The target was small ribosomal subunit protein uS17 from the Patescibacteria group, possibly a single domain of it. Its binding site lay mainly across β-strands, where aliphatic side chains mingled with hydroxyl-bearing and basic ones, and extended into nearby loops.

Target sequence: MTTEQAKKRKLIGTVVSDKMQKTRVVLVARLKKHPKYLKYYKASTKLKAHDEDNAYHTGDVVTIEETRPLSKEKRWKIIGKVEKNDAKRHPEQSEGSQQADNKQ

Starting binder, a nanobody: QVQLVESGGGLVQAGGSLRLSCAASGISFDRLSMAWYRQDPGKQRALVARIFIDGTTYYDDSVKGRFTISRDNAKNTVHLQMNSLKPEDTAVYYCNALDYIDQRLYWGQGTQVTVSS

Folding the sequences together gives this model.
Amino acid sequence: MTTEQAKKRKLIGTVVSDKMQKTRVVLVARLKKHPKYLKYYKASTKLKAHDEDNAYHTGDVVTIEETRPLSKEKRWKIIGKVEKNDAKRHPEQSEGSQQADNKQ
Amino acid sequence: QVQLVESGGGLVQAGGSLRLSCAASGISFDRLSMAWYRQDPGKQRALVARIFIDGTTYYDDSVKGRFTISRDNAKNTVHLQMNSLKPEDTAVYYCNALDYIDQRLYWGQGTQVTVSS
């Protein structure tokens, strides 16, 4: 379990389509540092990611993980939502309901 | 410290226009994708539009053709031009930033948009 999991790539992206069963289209952007100019350049691409329970919807920011090919086009799975709010950084702005798990 | 400050909300008649602005500070803007979400009372925030680092855009189907997201990297701002507004566009609009280096989301405080018939 150890070495293979340590080499699985993870990417962050935004779900831009949830129309397919068990599949989400996720738009990912990458920053790559140009080796000569020491500047970032940007690329975006759409990836199909597996969502077994149809739990993720358009607009969600998710982490996707590389996996064995589930089909010829689907080599990623969604492993969770990105933690998405400043409420944990500014607890007085978070009402009690948003901190039901740890407001104290 | 990262800050997102929205402006441009308000009351407008149906069919009218508003332009929302969001200024980002405390972080390099060129590594952020920027978005607008909106929230009706008692509901979860919904993505309205996102502009990615490379300028690629995404729009929810309900706003395509009416809303335009844009970014000004020199001024560290993102804008949402909202045309042909409908009463169902009434919501609190939130600026959102995704930092691909830190893998964190940041939110503004929100600005109210109210569209009356």

Residues are numbered sequentially along each chain, not by an antibody scheme. Every structure and binding outcome described here was predicted by computer, and none was measured. In each trial, a script made swaps in the reference, meaning the best design up to that point.

Trial 1 made the swap L105H in CDR3, where Leu105 rested against the target's Val61 and Val82. The predicted effect was strongly negative, and the swap was dropped. The variant could not be placed reliably on the target, probably because a polar imidazole was a poor partner for the valines.

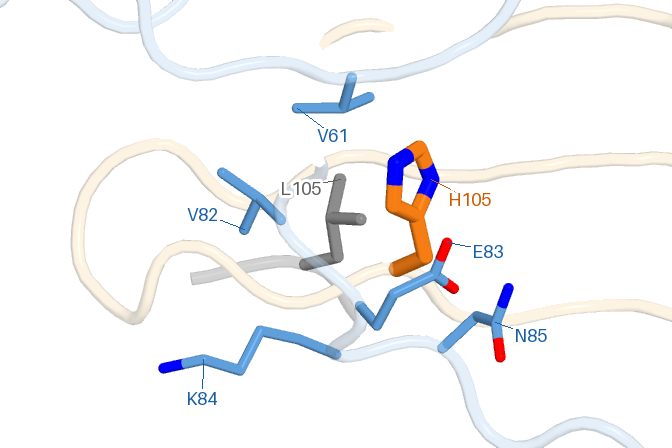
L105H near target Val61 and Val82, with the old side chain in gray, the new in orange and target residues in blue. These views use one predicted model apiece and draw its polar contacts as dashes; a bond that most other predictions lack is treated as absent in the text.

Trial 2 combined F52W/Q103L. Phe52 in CDR2 lay against target Leu27, and Gln103 in CDR3 against target Ile12. The predicted effect was about neutral, so the reference stood. Leu103 kept Ile12, and Trp52 reached Ala29 as well as Leu27. However, the binder shifted, parting its Ile53 from target Lys42 and breaking the hydrogen bonds from its Asp54 to target Ser44. Gains and losses may have cancelled.

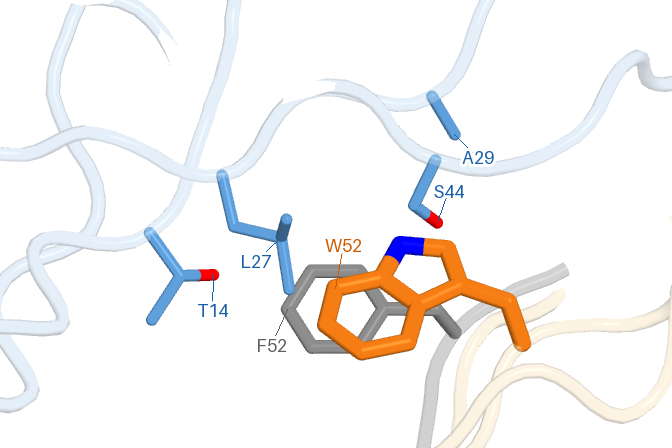
F52W among target Thr14, Leu27, Ala29 and Ser44.

In trial 3, Y58A replaced a CDR2 tyrosine that touched the target's Val16 and Thr58. This had a negative predicted effect and was not kept. No dependable binding arrangement emerged, suggesting that a methyl group could not cover the surface that the ring had covered.

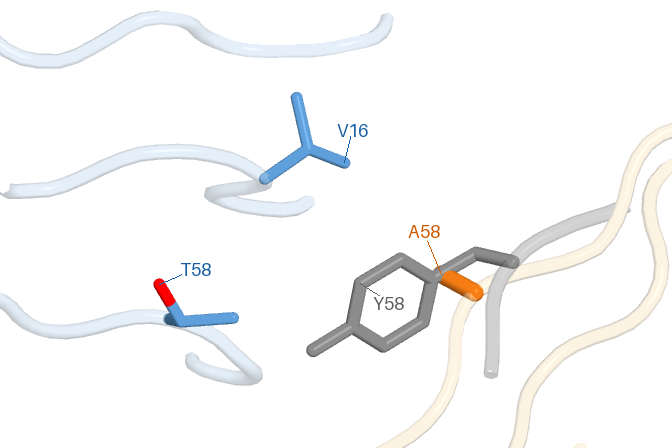
Y58A beside target Val16 and Thr58.

Trial 4, Y58F/Q103I, changed the same tyrosine, over target Val16 and Thr58, and the glutamine beside target Ile12. The predicted effect was positive, and the variant became the reference. With the binder repositioned, Phe58 retained Val16, while Ile103 spanned target Ile12 and Val82. Both swaps offered less polar side chains to aliphatic partners, a plausible benefit, although neither was tested alone.

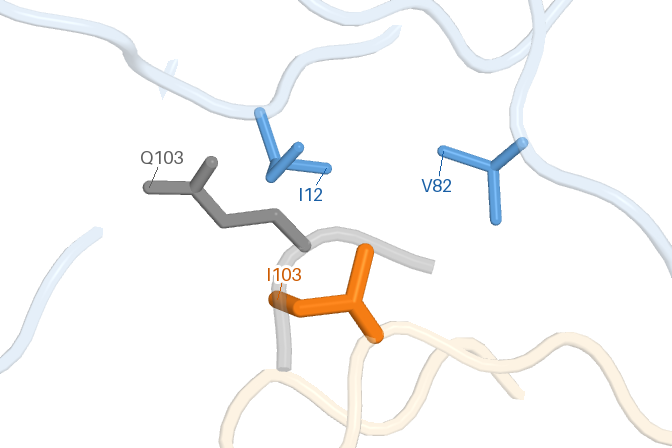
Q103I beside target Ile12 and Val82.

Trial 5 introduced I53K/L98Q. Ile53 in CDR2 touched target Leu31, and Leu98 in CDR3 sat against target Ile12 and Val61. The pair was rejected with a strongly negative predicted effect. The binder's placement became uncertain. Either swap could have been responsible, since each put a side chain that is costly to remove from water into a hydrophobic contact.

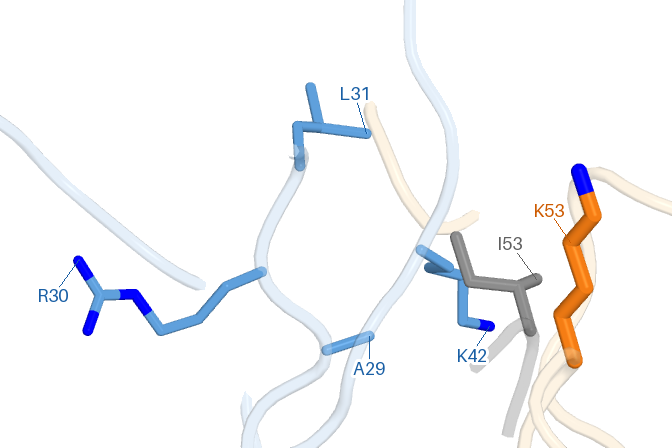
I53K near target Ala29, Arg30, Leu31 and Lys42.

Trial 6 applied D54Q/Y100W. Asp54 in CDR2 lay along target Lys42 and Ala43 and hydrogen-bonded to both the backbone and side chain of Ser44, while Tyr100 in CDR3 touched target Ala29. The predicted effect was large and negative, leaving the reference unchanged. No trustworthy complex was obtained. The longer, uncharged glutamine may have spoiled the hydrogen bonding, or the indole may have been too bulky.

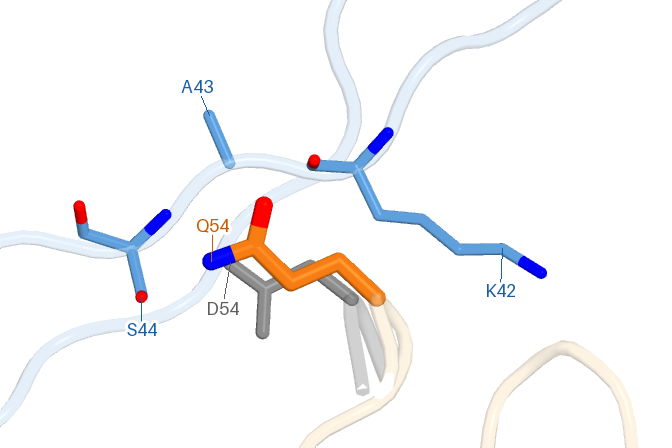
D54Q, overlaid on the reference pose, with target Lys42, Ala43 and Ser44.

Trial 7 tested I103E alone, at the CDR3 position spanning target Ile12 and Val82. The prediction was essentially unchanged, and Ile103 stayed. Glu103 touched only Ile12, and as the binder moved, its Tyr37 and Trp107 lost their packing against target Gly59 and Lys84, respectively. Position 103 seemed tolerant, perhaps because glutamate's methylene groups could meet Ile12 while its charge stayed in water.

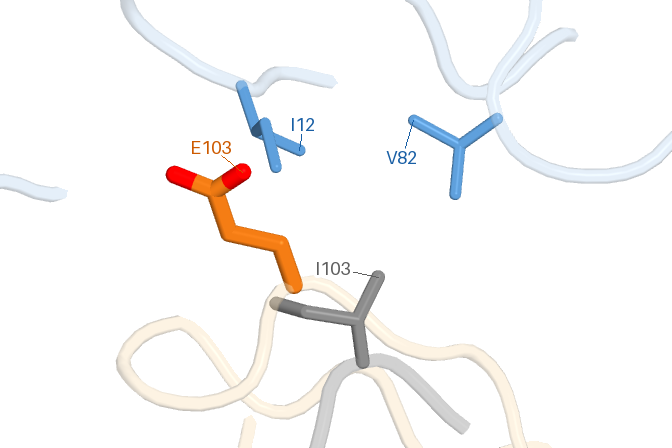
I103E beside target Ile12 and Val82.

Trial 8 paired the CDR2 swaps R50Y/D54H. Arg50 lay against target Thr14 and hydrogen-bonded to it, while Asp54 engaged the target from Lys42 to Ser44. A strongly negative predicted effect ruled the pair out. The variant had no well-defined position on the target. Rigid rings probably could not reproduce the original hydrogen bonds, though the share of each swap was unknown.

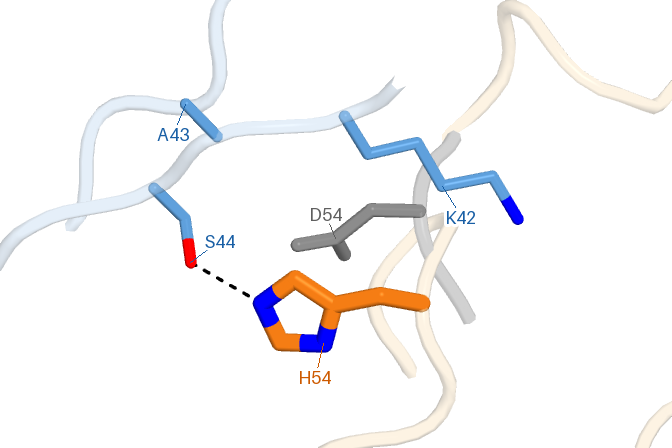
D54H near target Lys42, Ala43 and Ser44.

In trial 9, R50W/Y100L replaced the arginine bonded to target Thr14 and the tyrosine touching target Ala29. The predicted effect was negative, and neither swap was kept. In a shifted complex, Trp50 covered target Thr14, Val16 and Leu27 without the hydrogen bond, Leu100 met target Leu31, and binder Trp107 no longer rested on target Lys84. Broader hydrophobic contact apparently did not make up for what was lost.

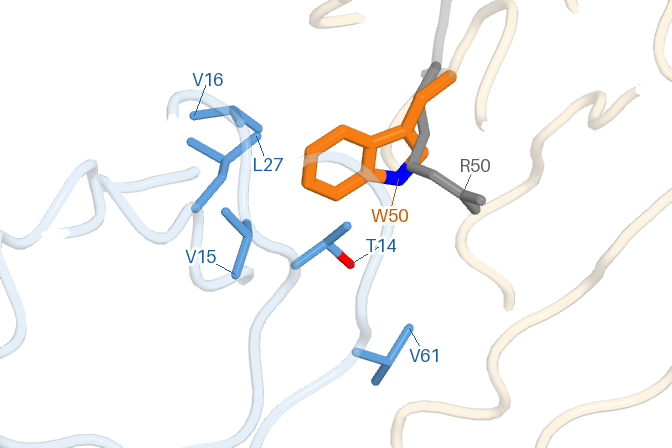
R50W among target Thr14, Val16, Leu27 and Val61.

Trial 10 made the swaps D54F/F58V, at the aspartate bonded to target Ser44 and the ring lying on target Val16. Their predicted effect was strongly negative, so the reference remained. No bound arrangement could be assigned with confidence. A phenylalanine side chain cannot make aspartate's hydrogen bonds, and valine has less reach than a ring, so both swaps may have contributed.

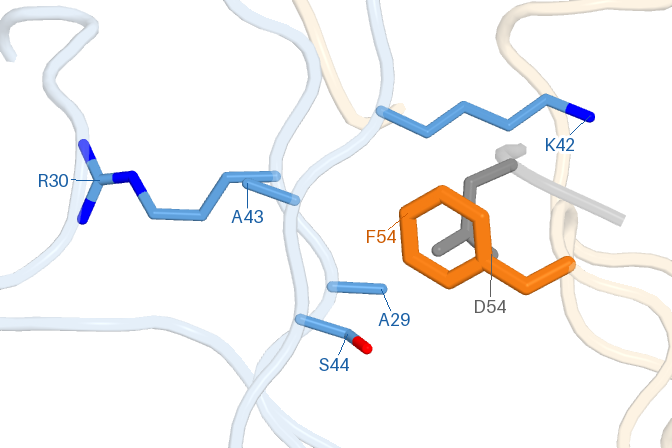
D54F near target Ala29, Arg30, Lys42, Ala43 and Ser44.

Trial 11 examined D54N alone, exchanging the carboxylate beside target Lys42, Ala43 and Ser44 for an amide of similar size. The predicted effect was negative, and aspartate was retained. Asn54 still hydrogen-bonded to Ser44 but lost the bond to its backbone and the contacts with Lys42 and Ala43. The site therefore seemed to favor the carboxylate itself, whose oxygens can both accept hydrogen bonds and whose charge may suit the nearby lysine.

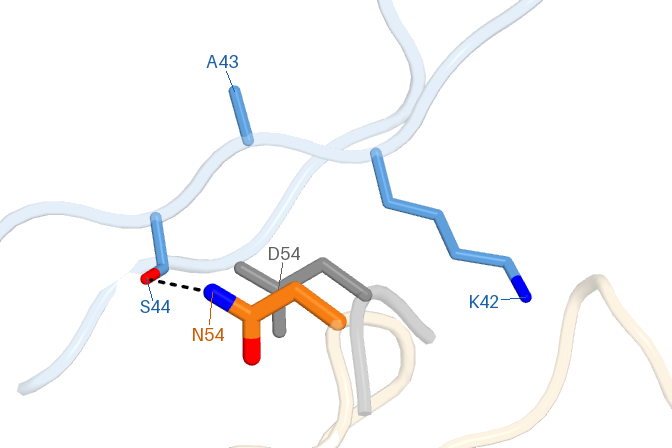
D54N with target Lys42, Ala43 and Ser44.

Trial 12 combined I53M/D99N. Ile53 touched target Leu31, whereas Asp99 in CDR3 had no consistent partner on the target. With a positive predicted effect, this variant became the reference. The binder shifted, Met53 lay against target Lys42, and binder Trp107 lost its packing against target Lys84. Asn99 also lacked a consistent partner. Flexible methionine may have fitted well along the lysine's hydrocarbon stem, but an indirect effect of Asn99 on its loop was also possible.

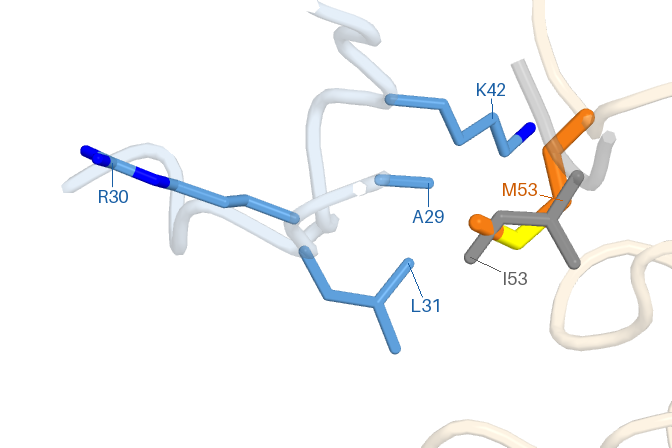
I53M near target Ala29, Arg30, Leu31 and Lys42.

Trial 13 introduced Y100H/R104Y in CDR3, where Tyr100 rested on target Ala29 and Arg104 made no persistent contact. The predicted effect proved negative, and the pair was set aside. His100 only grazed Ala29, and Tyr104 only grazed target Asn85. Looser packing by the smaller ring at position 100 was one possible cause, though it could not be separated from the other swap.

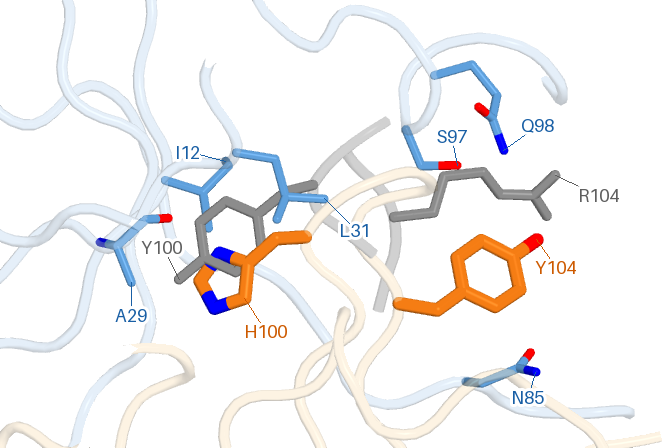
Y100H/R104Y with target Ile12, Ala29, Leu31 and Asn85.

Trial 14 made the CDR1 swap R31A, where the binder's Arg31 brushed the target's Leu31. The predicted effect was roughly neutral, and the reference was kept. Ala31 made faint contact with target Leu31 and Tyr40, suggesting that the long arginine side chain had contributed little.

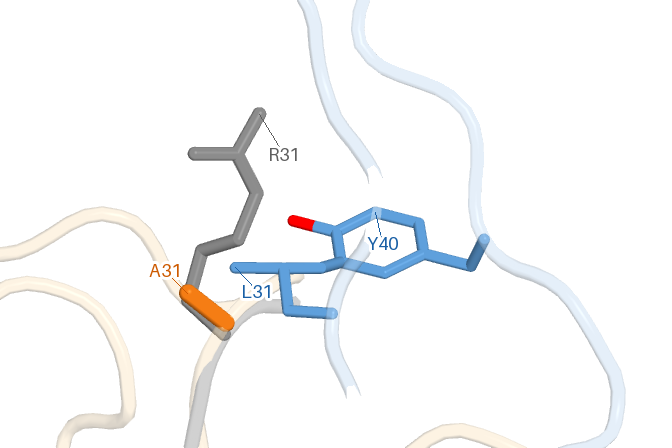
R31A near target Leu31 and Tyr40.

In trial 15, R50H replaced the CDR2 arginine that lay against target Thr14 and hydrogen-bonded to it. The swap had a strongly negative predicted effect and was discarded. The binder could no longer be positioned reliably. Histidine probably lacked arginine's reach and hydrogen-bonding geometry, a reading consistent with the earlier variants carrying rings at this position.

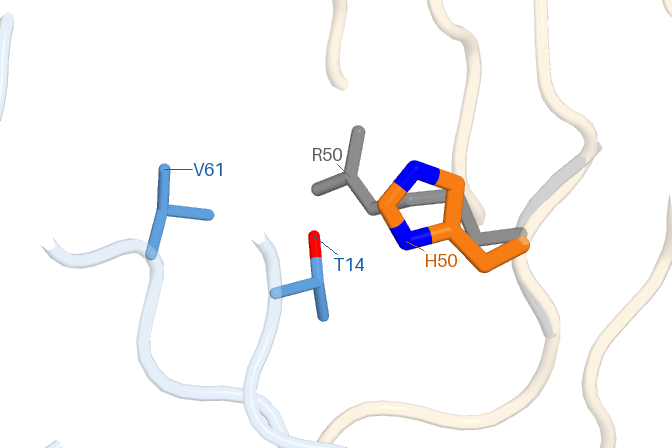
R50H, overlaid on the reference pose, with target Thr14 and Val61.

Trial 16, R31E, reversed the charge of the CDR1 residue that lightly touched target Leu31. Here the predicted effect was negative, so arginine stayed. Glu31 found no lasting contact, and the binder moved, losing a salt bridge between its Asp61 and target Lys19. Since alanine had been tolerated, the cost probably came from adding glutamate rather than from removing arginine.

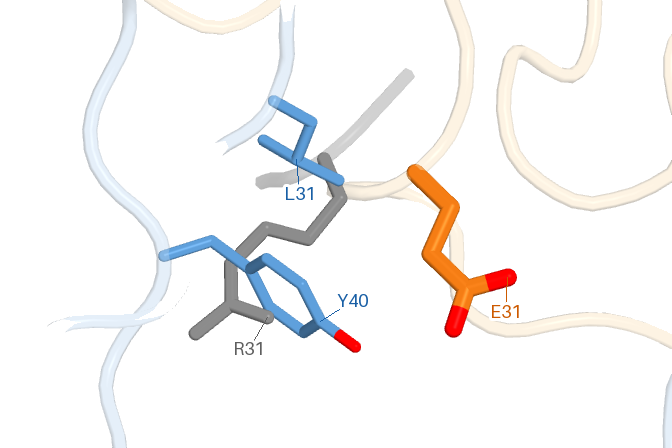
R31E near target Leu31 and Tyr40.

Trial 17 tested S33D in CDR1, where Ser33 had no regular contact with the target. The predicted effect was positive, making this the new reference. Asp33 itself only skimmed target Ala29, but the binder settled differently: its Phe52 gained target Thr14, and its Met53 gained target Ala29 and Arg30. The benefit thus seemed indirect, arising from closer seating of CDR2.

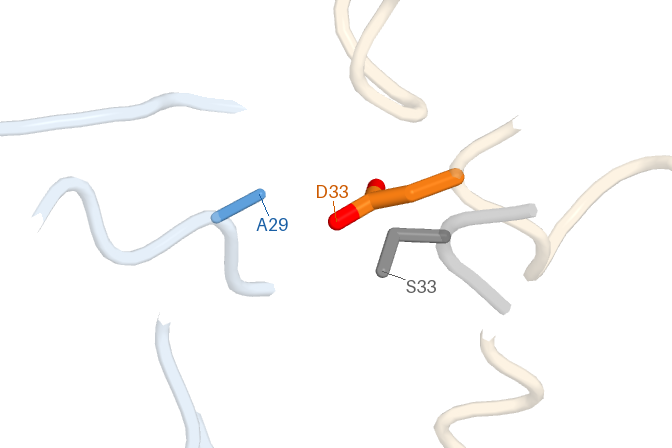
S33D beside target Ala29.

Trial 18 applied F52E/I101F. Phe52 covered target Thr14, Leu27 and Ala29, while Ile101 in CDR3 had no stable contact in this reference. The predicted effect was strongly negative, and the pair was dropped. No credible complex emerged. A carboxylate facing a largely nonpolar patch was the likelier cause, although the added ring at position 101 could not be cleared of a role.

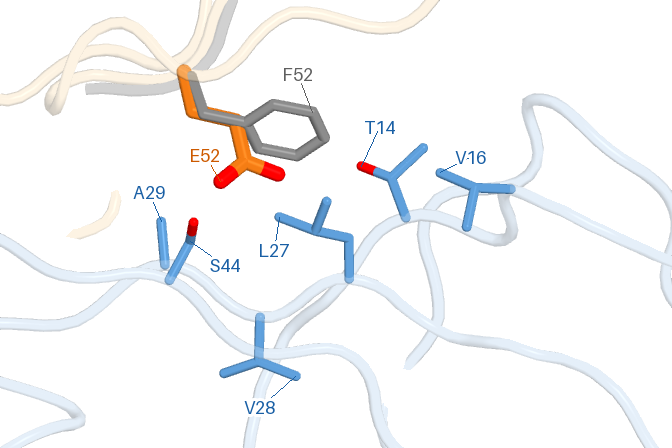
F52E, overlaid on the reference pose, with target Thr14, Val16, Leu27 and Ala29.

The best design overall came from trial 17 and carried S33D/I53M/Y58F/D99N/Q103I. Relative to the start, the combined predicted effect was strongly positive, although confidence in the modelled interface was only moderate.

Final sequence: QVQLVESGGGLVQAGGSLRLSCAASGISFDRLDMAWYRQDPGKQRALVARIFMDGTTFYDDSVKGRFTISRDNAKNTVHLQMNSLKPEDTAVYYCNALNYIDIRLYWGQGTQVTVSS

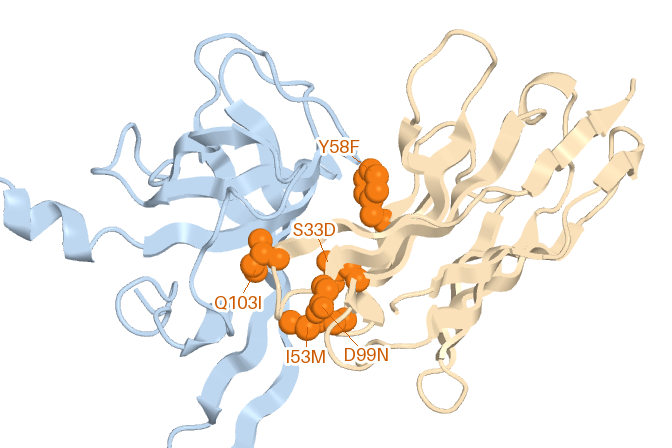
The final complex, with the target in pale blue, the binder in pale orange and side chains that differ from the start as orange spheres.

Taken together, the predictions favored a binder that set precise polar contacts amid hydrophobic packing. The clearest polar preferences were for Arg50, reaching target Thr14, and Asp54, bonding to target Ser44 alongside binder Thr56. Around them, CDR2 fared best with aromatic rings at position 52, over target Thr14, Leu27 and Ala29, and at position 58, over target Val16 and Thr58. Methionine at position 53 lay along target Ala29, Arg30 and Lys42, though its benefit was never separated from that of Asn99. In CDR3, Leu98 and Leu105 covered the target's aliphatic patch of Ile12, Val61 and Val82, and Tyr100 reached target Ile12, Ala29 and Gln93. Aspartate at binder position 33 appeared to help by adjusting the overall fit, while position 103 accepted quite different side chains.

Single swaps in the binder argued against histidine at 50 or 105, asparagine at 54, alanine at 58 and glutamate at 31. Paired swaps cautioned, less decisively, against other rings at 50, larger side chains at 54, charged or polar groups at 52, 53 and 98, and replacing Tyr100. Although the target was rich in basic residues, the predictions rewarded negative charge only in particular places, and otherwise favored keeping its nonpolar patches covered and the hydrogen bonds to its Thr14 and Ser44 intact.